A nanobody against a helix-turn-helix protein from Eubacteriales

A helical surface that mixes hydrocarbon side chains with acids and amides poses a double problem: a binder must cover the greasy parts while compensating any polar group it takes away from water. The target here, a helix-turn-helix domain-containing protein from Eubacteriales, offers such a surface to a nanobody. All structures and binding changes described are a model's predictions, not observations.

Target sequence: MSAHELVKRIRLSLGLSQMAFAQQMHVSFSTISRWENGHAQPNRLAIITLIDLCQKEQTCLELLPDLQVLSGNKSILS

Starting nanobody: QVQLQESGGGLVQAGGSLRLSCAASGSISSDATMGWYRQAPGKQREFVAISYRGTIKYAGSVKGRFTISRDNAKNTVYLQMNSLEPEDTAVYYCNVLNGYVFYWGQGTQVTVSA

Here is the predicted structure of the unmutated complex.
Amino acid sequence: MSAHELVKRIRLSLGLSQMAFAQQMHVSFSTISRWENGHAQPNRLAIITLIDLCQKEQTCLELLPDLQVLSGNKSILS
Amino acid sequence: QVQLQESGGGLVQAGGSLRLSCAASGSISSDATMGWYRQAPGKQREFVAISYRGTIKYAGSVKGRFTISRDNAKNTVYLQMNSLEPEDTAVYYCNVLNGYVFYWGQGTQVTVSA
């Protein structure tokens, strides 16, 4: 799953507008827009915040391994 | 630091049952997210089941047939698989998210014959 698809899927699963999501992520609205249209990727701190939101709201839990891949970790399968 | 070992896989006829276990060799918080994923040959890894702080979620294809449970005292997560079908044939992996660190097991093969 691409970074922009993953970010958008998480936001929609949380039921948030892009502006409300930006507030939760502590970034600008334009940063959310750029993430979701593929013009930028979340950094490591943003990925940690996304993990926290999925766990806090107890939604999107099935997407947590996709956030691991986005963070640049080793191959998941050996 | 933490290593995960899946067990309980094998060959079973359709309609049968298996119970998978995933034991962790280390300290894992009771707040860790624990789950099961599977990958069939030539397919992408897919979500099966996940457990976090009393919330349990299943993939639609396994709901009602599979049950995830965990024993925090043994650092172990289980997957009870009932009414198995050939389409359930895959390598099953456990996954743990503890303190922002992801851990994966090596996988256990489940083969369901018609």

Numbering runs sequentially along each chain and follows no antibody scheme. Mutations are always in the nanobody, and each variant is compared with the parent sequence, the best design up to that point.

Y100R replaces a CDR3 tyrosine that lies against the target's Ile48, Ile51 and Asp52 and hydrogen-bonds to the acid. Predicted affinity rises, and the variant becomes the parent sequence. Arg100 forms a salt bridge with Asp52, still touches Ile48, and joins its neighbours in engaging the target's tail from Ser75 to Leu77. Arginine probably suits the spot because it offers both a hydrocarbon stem and a positive tip.

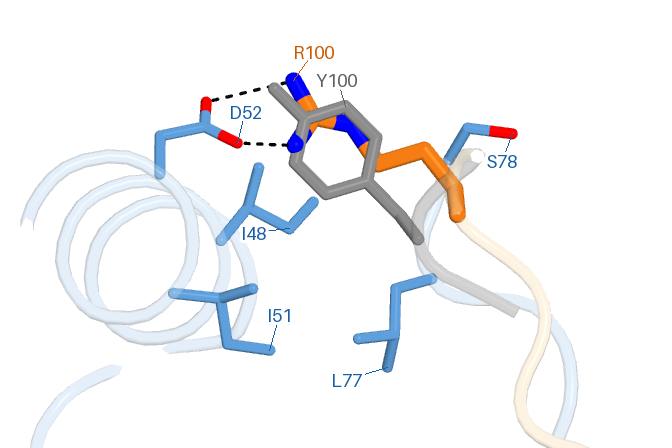
Y100R beside target Ile48, Ile51, Asp52 and Leu77, with the old side chain gray, the new one orange and target residues blue. Throughout, dashed lines are the polar contacts of just the one model drawn; the discussion ignores those that don't recur across predictions.

N95L alters a CDR3 asparagine that only grazes the target's Pro65. This variant is expected to be a weaker binder. Leu95 does rest on the proline, but the nanobody's Thr33 loses target Leu64 and its Phe102 loses target Leu77. The local gain may be offset by disturbance nearby in this sequence.

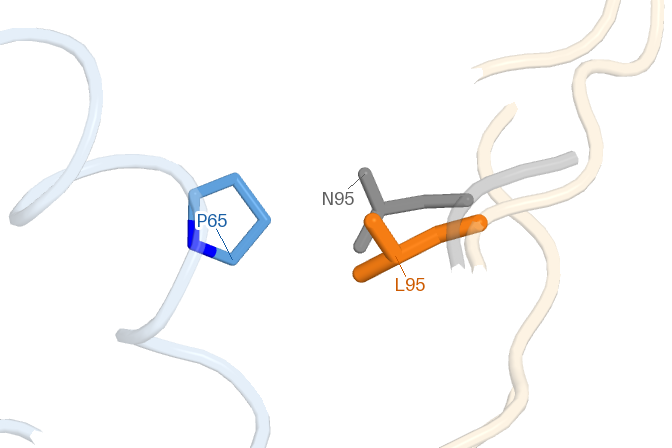
N95L beside target Pro65.

Y52F removes the hydroxyl from a CDR2 ring that contacts the target's Gln55, Gln58 and Leu61. Predicted affinity is essentially unchanged, and the parent sequence stays. Phenylalanine keeps the same partners, suggesting that the hydroxyl contributes little.

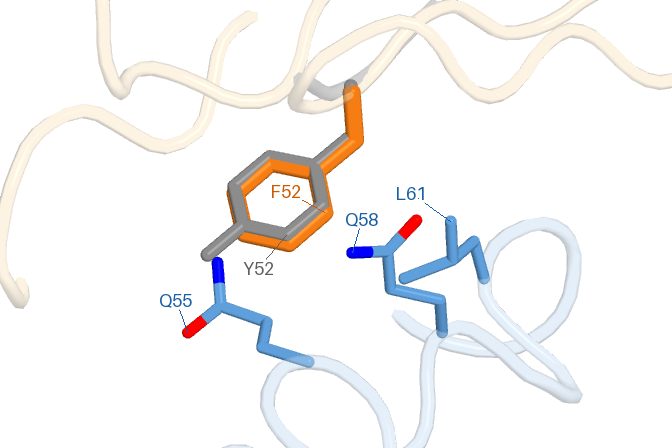
Y52F beside target Gln55, Gln58 and Leu61.

R100L exchanges the arginine that pairs with target Asp52 and touches Ile48 and Leu77. Predicted affinity falls sharply. Leucine retains both hydrophobic partners, but the salt bridge disappears, along with the backbone hydrogen bonds to the target's tail. Hydrocarbon alone is apparently not enough beside this acid.

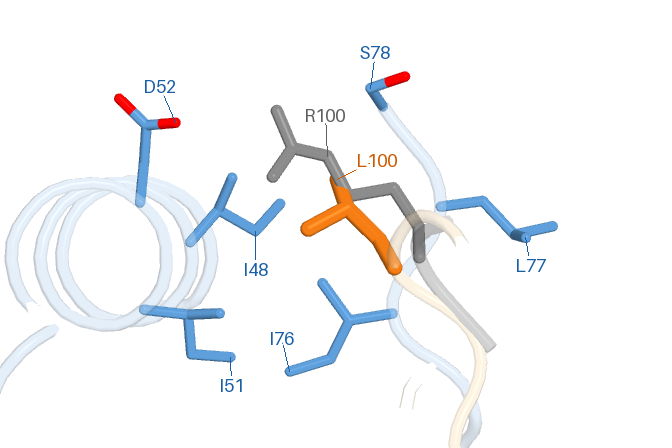
R100L beside target Ile48, Asp52 and Leu77.

In V101K, the outgoing CDR3 valine leans on the target's Ile76. A weaker binder is expected. Lysine finds no lasting partner, so the likely cost is a hydrophobic contact given up for nothing.

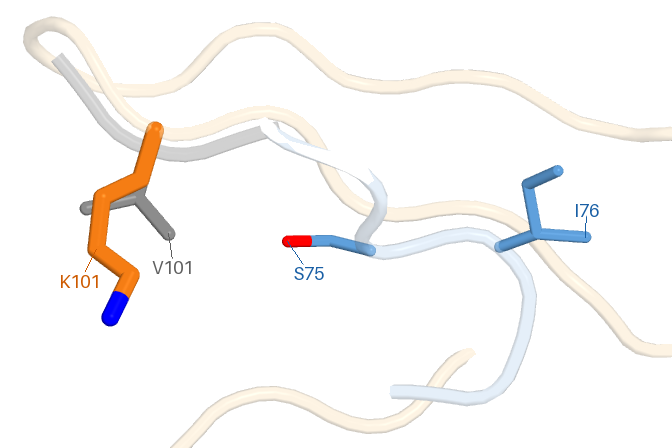
V101K beside target Ser75 and Ile76.

R53T/N95Y/L97Q/F102S changes three residues that merely brush the target: Arg53 at Gln58, Asn95 at Pro65, and Leu97 at Ile51, Gln55 and Leu64. The fourth, Phe102, covers the target's Ile51, Leu64, Gln68 and Leu77. Predicted affinity falls. The nanobody shifts, Tyr95 meets target Leu64 and Pro65, and Thr53, Gln97 and Ser102 hydrogen-bond to target Gln58, Gln68 and Ser75, respectively. These bonds may not repay the loss of the aromatic ring, though no mutation can be singled out.

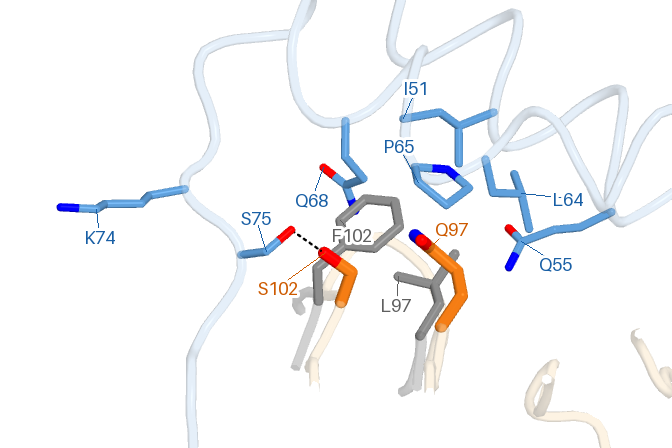
F102S and L97Q near target Ile51, Leu64, Gln68 and Ser75.

T33V/Y52F/L97V involves CDR1's Thr33, which hydrogen-bonds to target Gln55 and touches Leu64, together with Tyr52 over the target's Gln55, Gln58 and Leu61 and the loosely engaged Leu97. The combination is expected to be a stronger binder and becomes the parent sequence. Val33 contacts target Gln55, Leu61 and Leu64, Val97 settles on Leu64, and the backbone of the nanobody's Gly99 now bonds to Gln55, although Arg100 releases target Leu77. Since Y52F was neutral alone, the valines plausibly help by fitting the leucine patch while the backbone satisfies the amide.

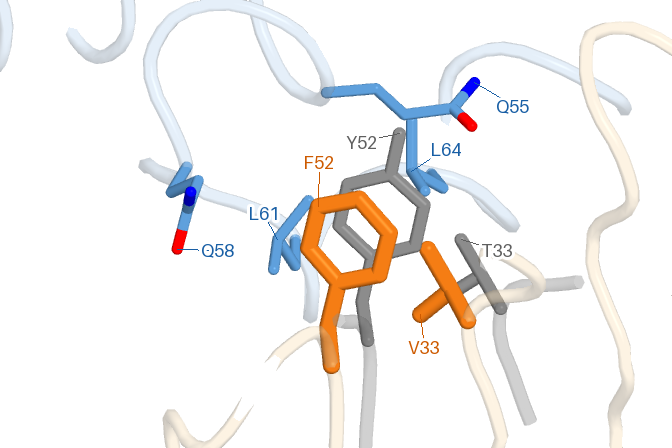
Y52F and T33V beside target Gln55, Gln58, Leu61 and Leu64.

I50V/R100S/F102S shortens Ile50, which touches target Leu61; Arg100, which meets Ile48 and Asp52; and Phe102, which covers Ile51, Leu64 and Gln68. Predicted affinity falls steeply. Val50 still reaches Leu61, but Ser100 hardly engages the target and Ser102 keeps only Gln68. Losing the salt bridge and hydrophobic cover together is the probable cause.

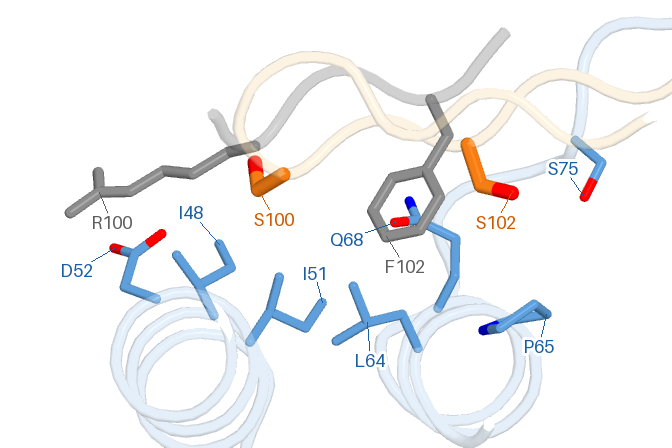
F102S and R100S near target Ile48, Ile51, Asp52, Leu64 and Gln68.

R53N/T55S/G99D/F102W alters two CDR2 contacts with target Gln58, the glycine bonded to target Gln55, and the ring over target Ile51, Leu64 and Gln68. The variant is expected to be a much weaker binder. The model cannot place it reliably on the target, so there are no contacts to explain the result.

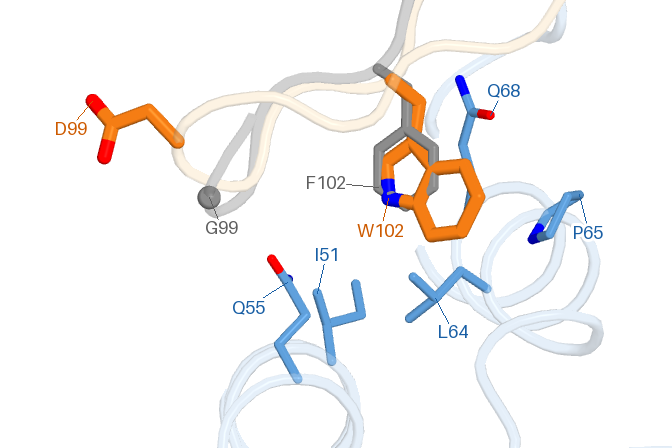
F102W and G99D laid onto the parent sequence's pose, near target Ile51, Gln55, Leu64 and Gln68.

T55F/N95L/G99N replaces the threonine hydrogen-bonded to target Gln58, the asparagine skimming Pro65 and the glycine bonded to Gln55. Predicted affinity holds about level, and the parent sequence is retained. Phe55 spreads across target Gln58 and Leu61, and Leu95 meets Pro65, while Asn99 has no stable contact and Val97 leaves target Leu64. Gains and losses may cancel.

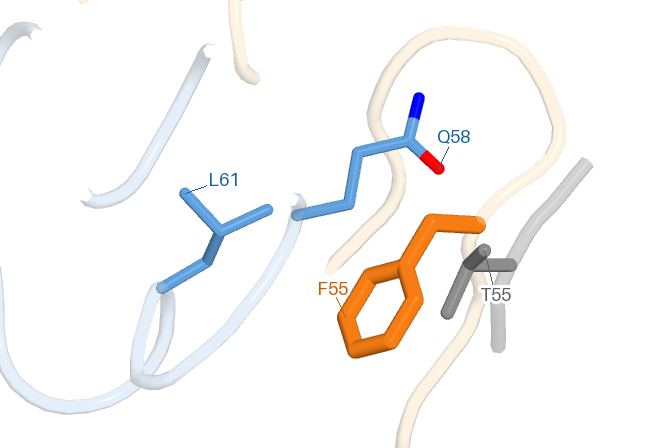
T55F beside target Gln58 and Leu61.

R53K swaps a CDR2 arginine resting against target Gln58 for another cation. Predicted affinity barely moves, so the parent sequence stands. Lysine makes only glancing contact with the glutamine, which suggests that the arginine's contact matters little.

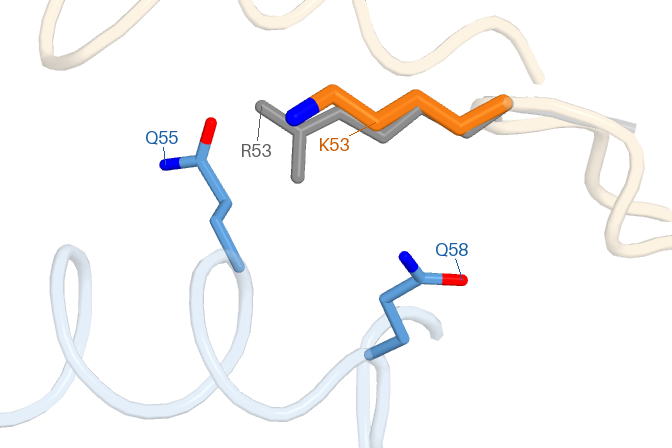
R53K near target Gln55 and Gln58.

V33I/F52N/V97R/F102Y changes four nonpolar residues around the target's leucines: Val33 touches both Leu61 and Leu64, Phe52 touches Leu61, and Val97 and Phe102 touch Leu64. Predicted affinity falls a long way. Asn52 hydrogen-bonds to target Gln58, Arg97 to Gln68, and Tyr102 to the backbone of Asn73 and Lys74. However, Ile33 and Tyr102 no longer reach Leu64, and the nanobody's Thr55 and Trp104 lose their hydrogen bonds. The new polar contacts seem to come at the expense of established ones.

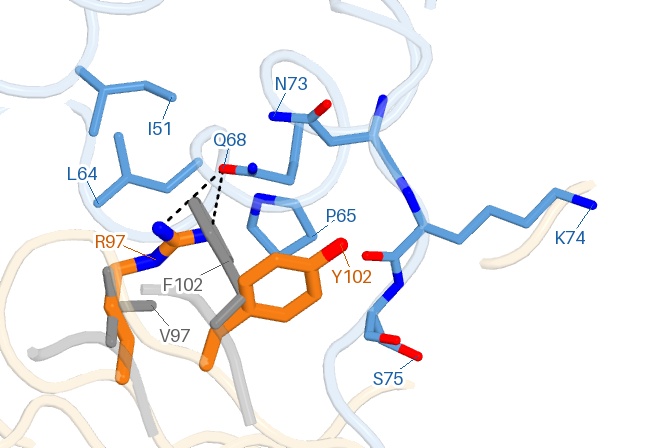
F102Y and V97R near target Leu64, Gln68, Asn73 and Lys74.

F52Q/R53K/T55F/N95L replaces the CDR2 ring over target Gln55, Gln58 and Leu61, the arginine and threonine at Gln58, and the asparagine near Pro65. Predicted affinity rises, making this the parent sequence. The nanobody's Gln52 hydrogen-bonds to the backbone of target Gln55 and to Gln58, Phe55 covers Gln58 and Leu61, Leu95 rests on Pro65, and Lys53 stays peripheral. Positions 52 and 55 have in effect traded polar and aromatic roles, which may suit the surface better. No mutation is isolated here, and N95L, unfavorable alone earlier, may simply be tolerated.

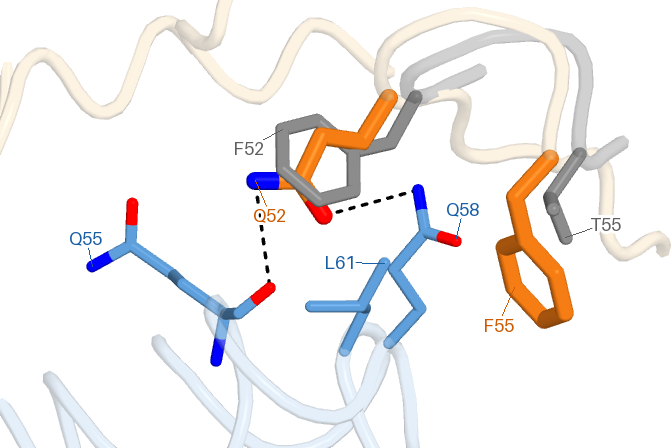
F52Q and T55F beside target Gln55, Gln58 and Leu61.

V33T/Q52Y/F55T/V97L restores starting residues in place of the valines on target Leu64, the glutamine bonded to Gln55 and Gln58, and the ring on Gln58 and Leu61. A far weaker binder is expected. Thr33 and Thr55 regain their hydrogen bonds to target Gln55 and Gln58, and Leu97 touches Leu64. But Tyr52 makes none of the glutamine's bonds and Thr33 misses Leu64. The displaced residues probably work as a set.

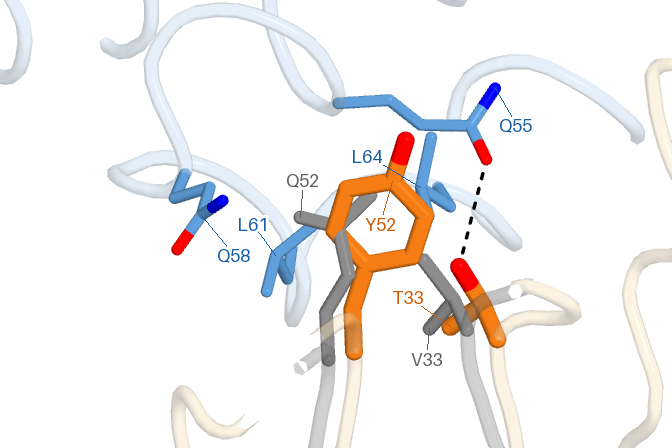
Q52Y and V33T beside target Gln55, Gln58, Leu61 and Leu64.

F55H/F102P/Y103F changes the ring on target Gln58 and Leu61, the ring on Ile51, Leu64 and Gln68, and a CDR3 tyrosine with no persistent partner. Predicted affinity falls greatly. No trustworthy complex emerges, leaving the cause uncertain, although proline lacks both the aromatic surface and the backbone NH of Phe102.

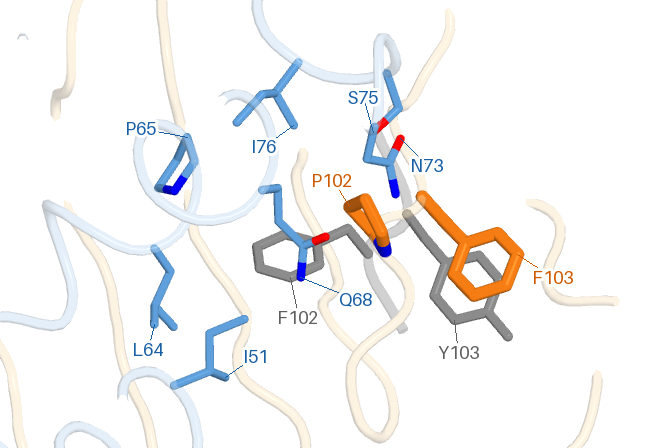
F102P and Y103F near target Ile51, Leu64, Gln68 and Ser75.

V33Y/Q52K/G99Q/F102Y replaces Val33, Gln52 and Gly99, all of which contact target Gln55, along with Phe102 over target Ile51, Leu64 and Gln68. This variant is expected to be a much weaker binder. The nanobody shifts: Tyr33 meets target Gln55 and Leu61, Tyr102 loses Ile51, and Lys52 and Gln99 are largely disengaged. Framework Tyr37 also loses its bond to the backbone of target Glu62. Larger side chains may crowd the interface and break its hydrogen bonds.

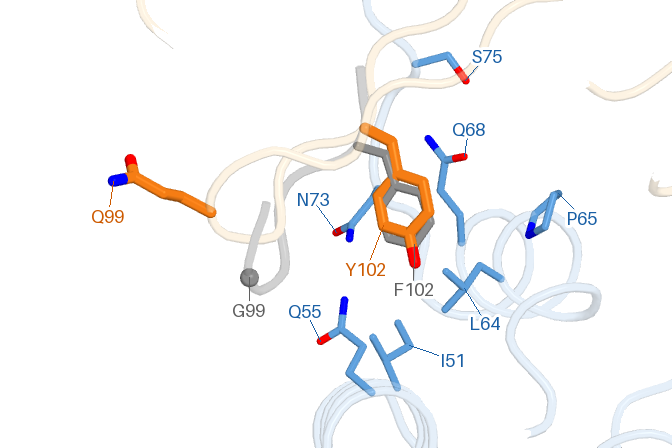
F102Y and G99Q near target Ile51, Gln55, Leu64 and Gln68.

The best design overall is the F52Q/R53K/T55F/N95L variant, which differs from the start by T33V/Y52Q/R53K/T55F/N95L/L97V/Y100R. It is expected to be a much stronger binder than the starting nanobody, and its interface is modelled with confidence.

Final sequence: QVQLQESGGGLVQAGGSLRLSCAASGSISSDAVMGWYRQAPGKQREFVAISQKGFIKYAGSVKGRFTISRDNAKNTVYLQMNSLEPEDTAVYYCLVVNGRVFYWGQGTQVTVSA

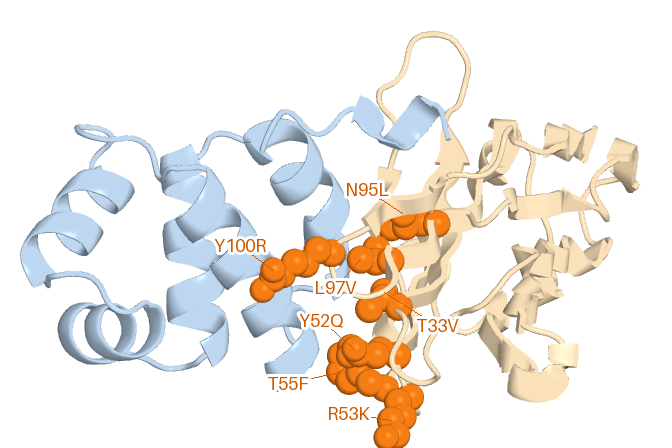
The final complex, with the target pale blue, the nanobody pale orange and side chains that differ from the start as orange spheres.

The predictions favor, most clearly, arginine at nanobody position 100, pairing with target Asp52 while lying along Ile48. Over the target's Ile51 and Leu64 they favor Phe102, with compact valines at 33 and 97 also covering Leu64. The target's Gln55 and Gln58 are best served by hydrogen bonds from Gln52 and the Gly99 backbone, with Phe55 and Ile50 covering target Leu61. These preferences beyond position 100 rest mainly on combined mutations. The nanobody's Tyr37, Phe47, Lys57 and Trp104, never varied, complete the interface at target Glu62, Pro65 and Gln68, with Lys57 supplying a salt bridge to Glu62.

The predictions disfavor leucine or serine at position 100 and lysine at 101, and every variant that replaces Phe102 fares worse. Above all, they argue against adding hydrogen bonds at the price of uncovering the target's hydrophobic side chains.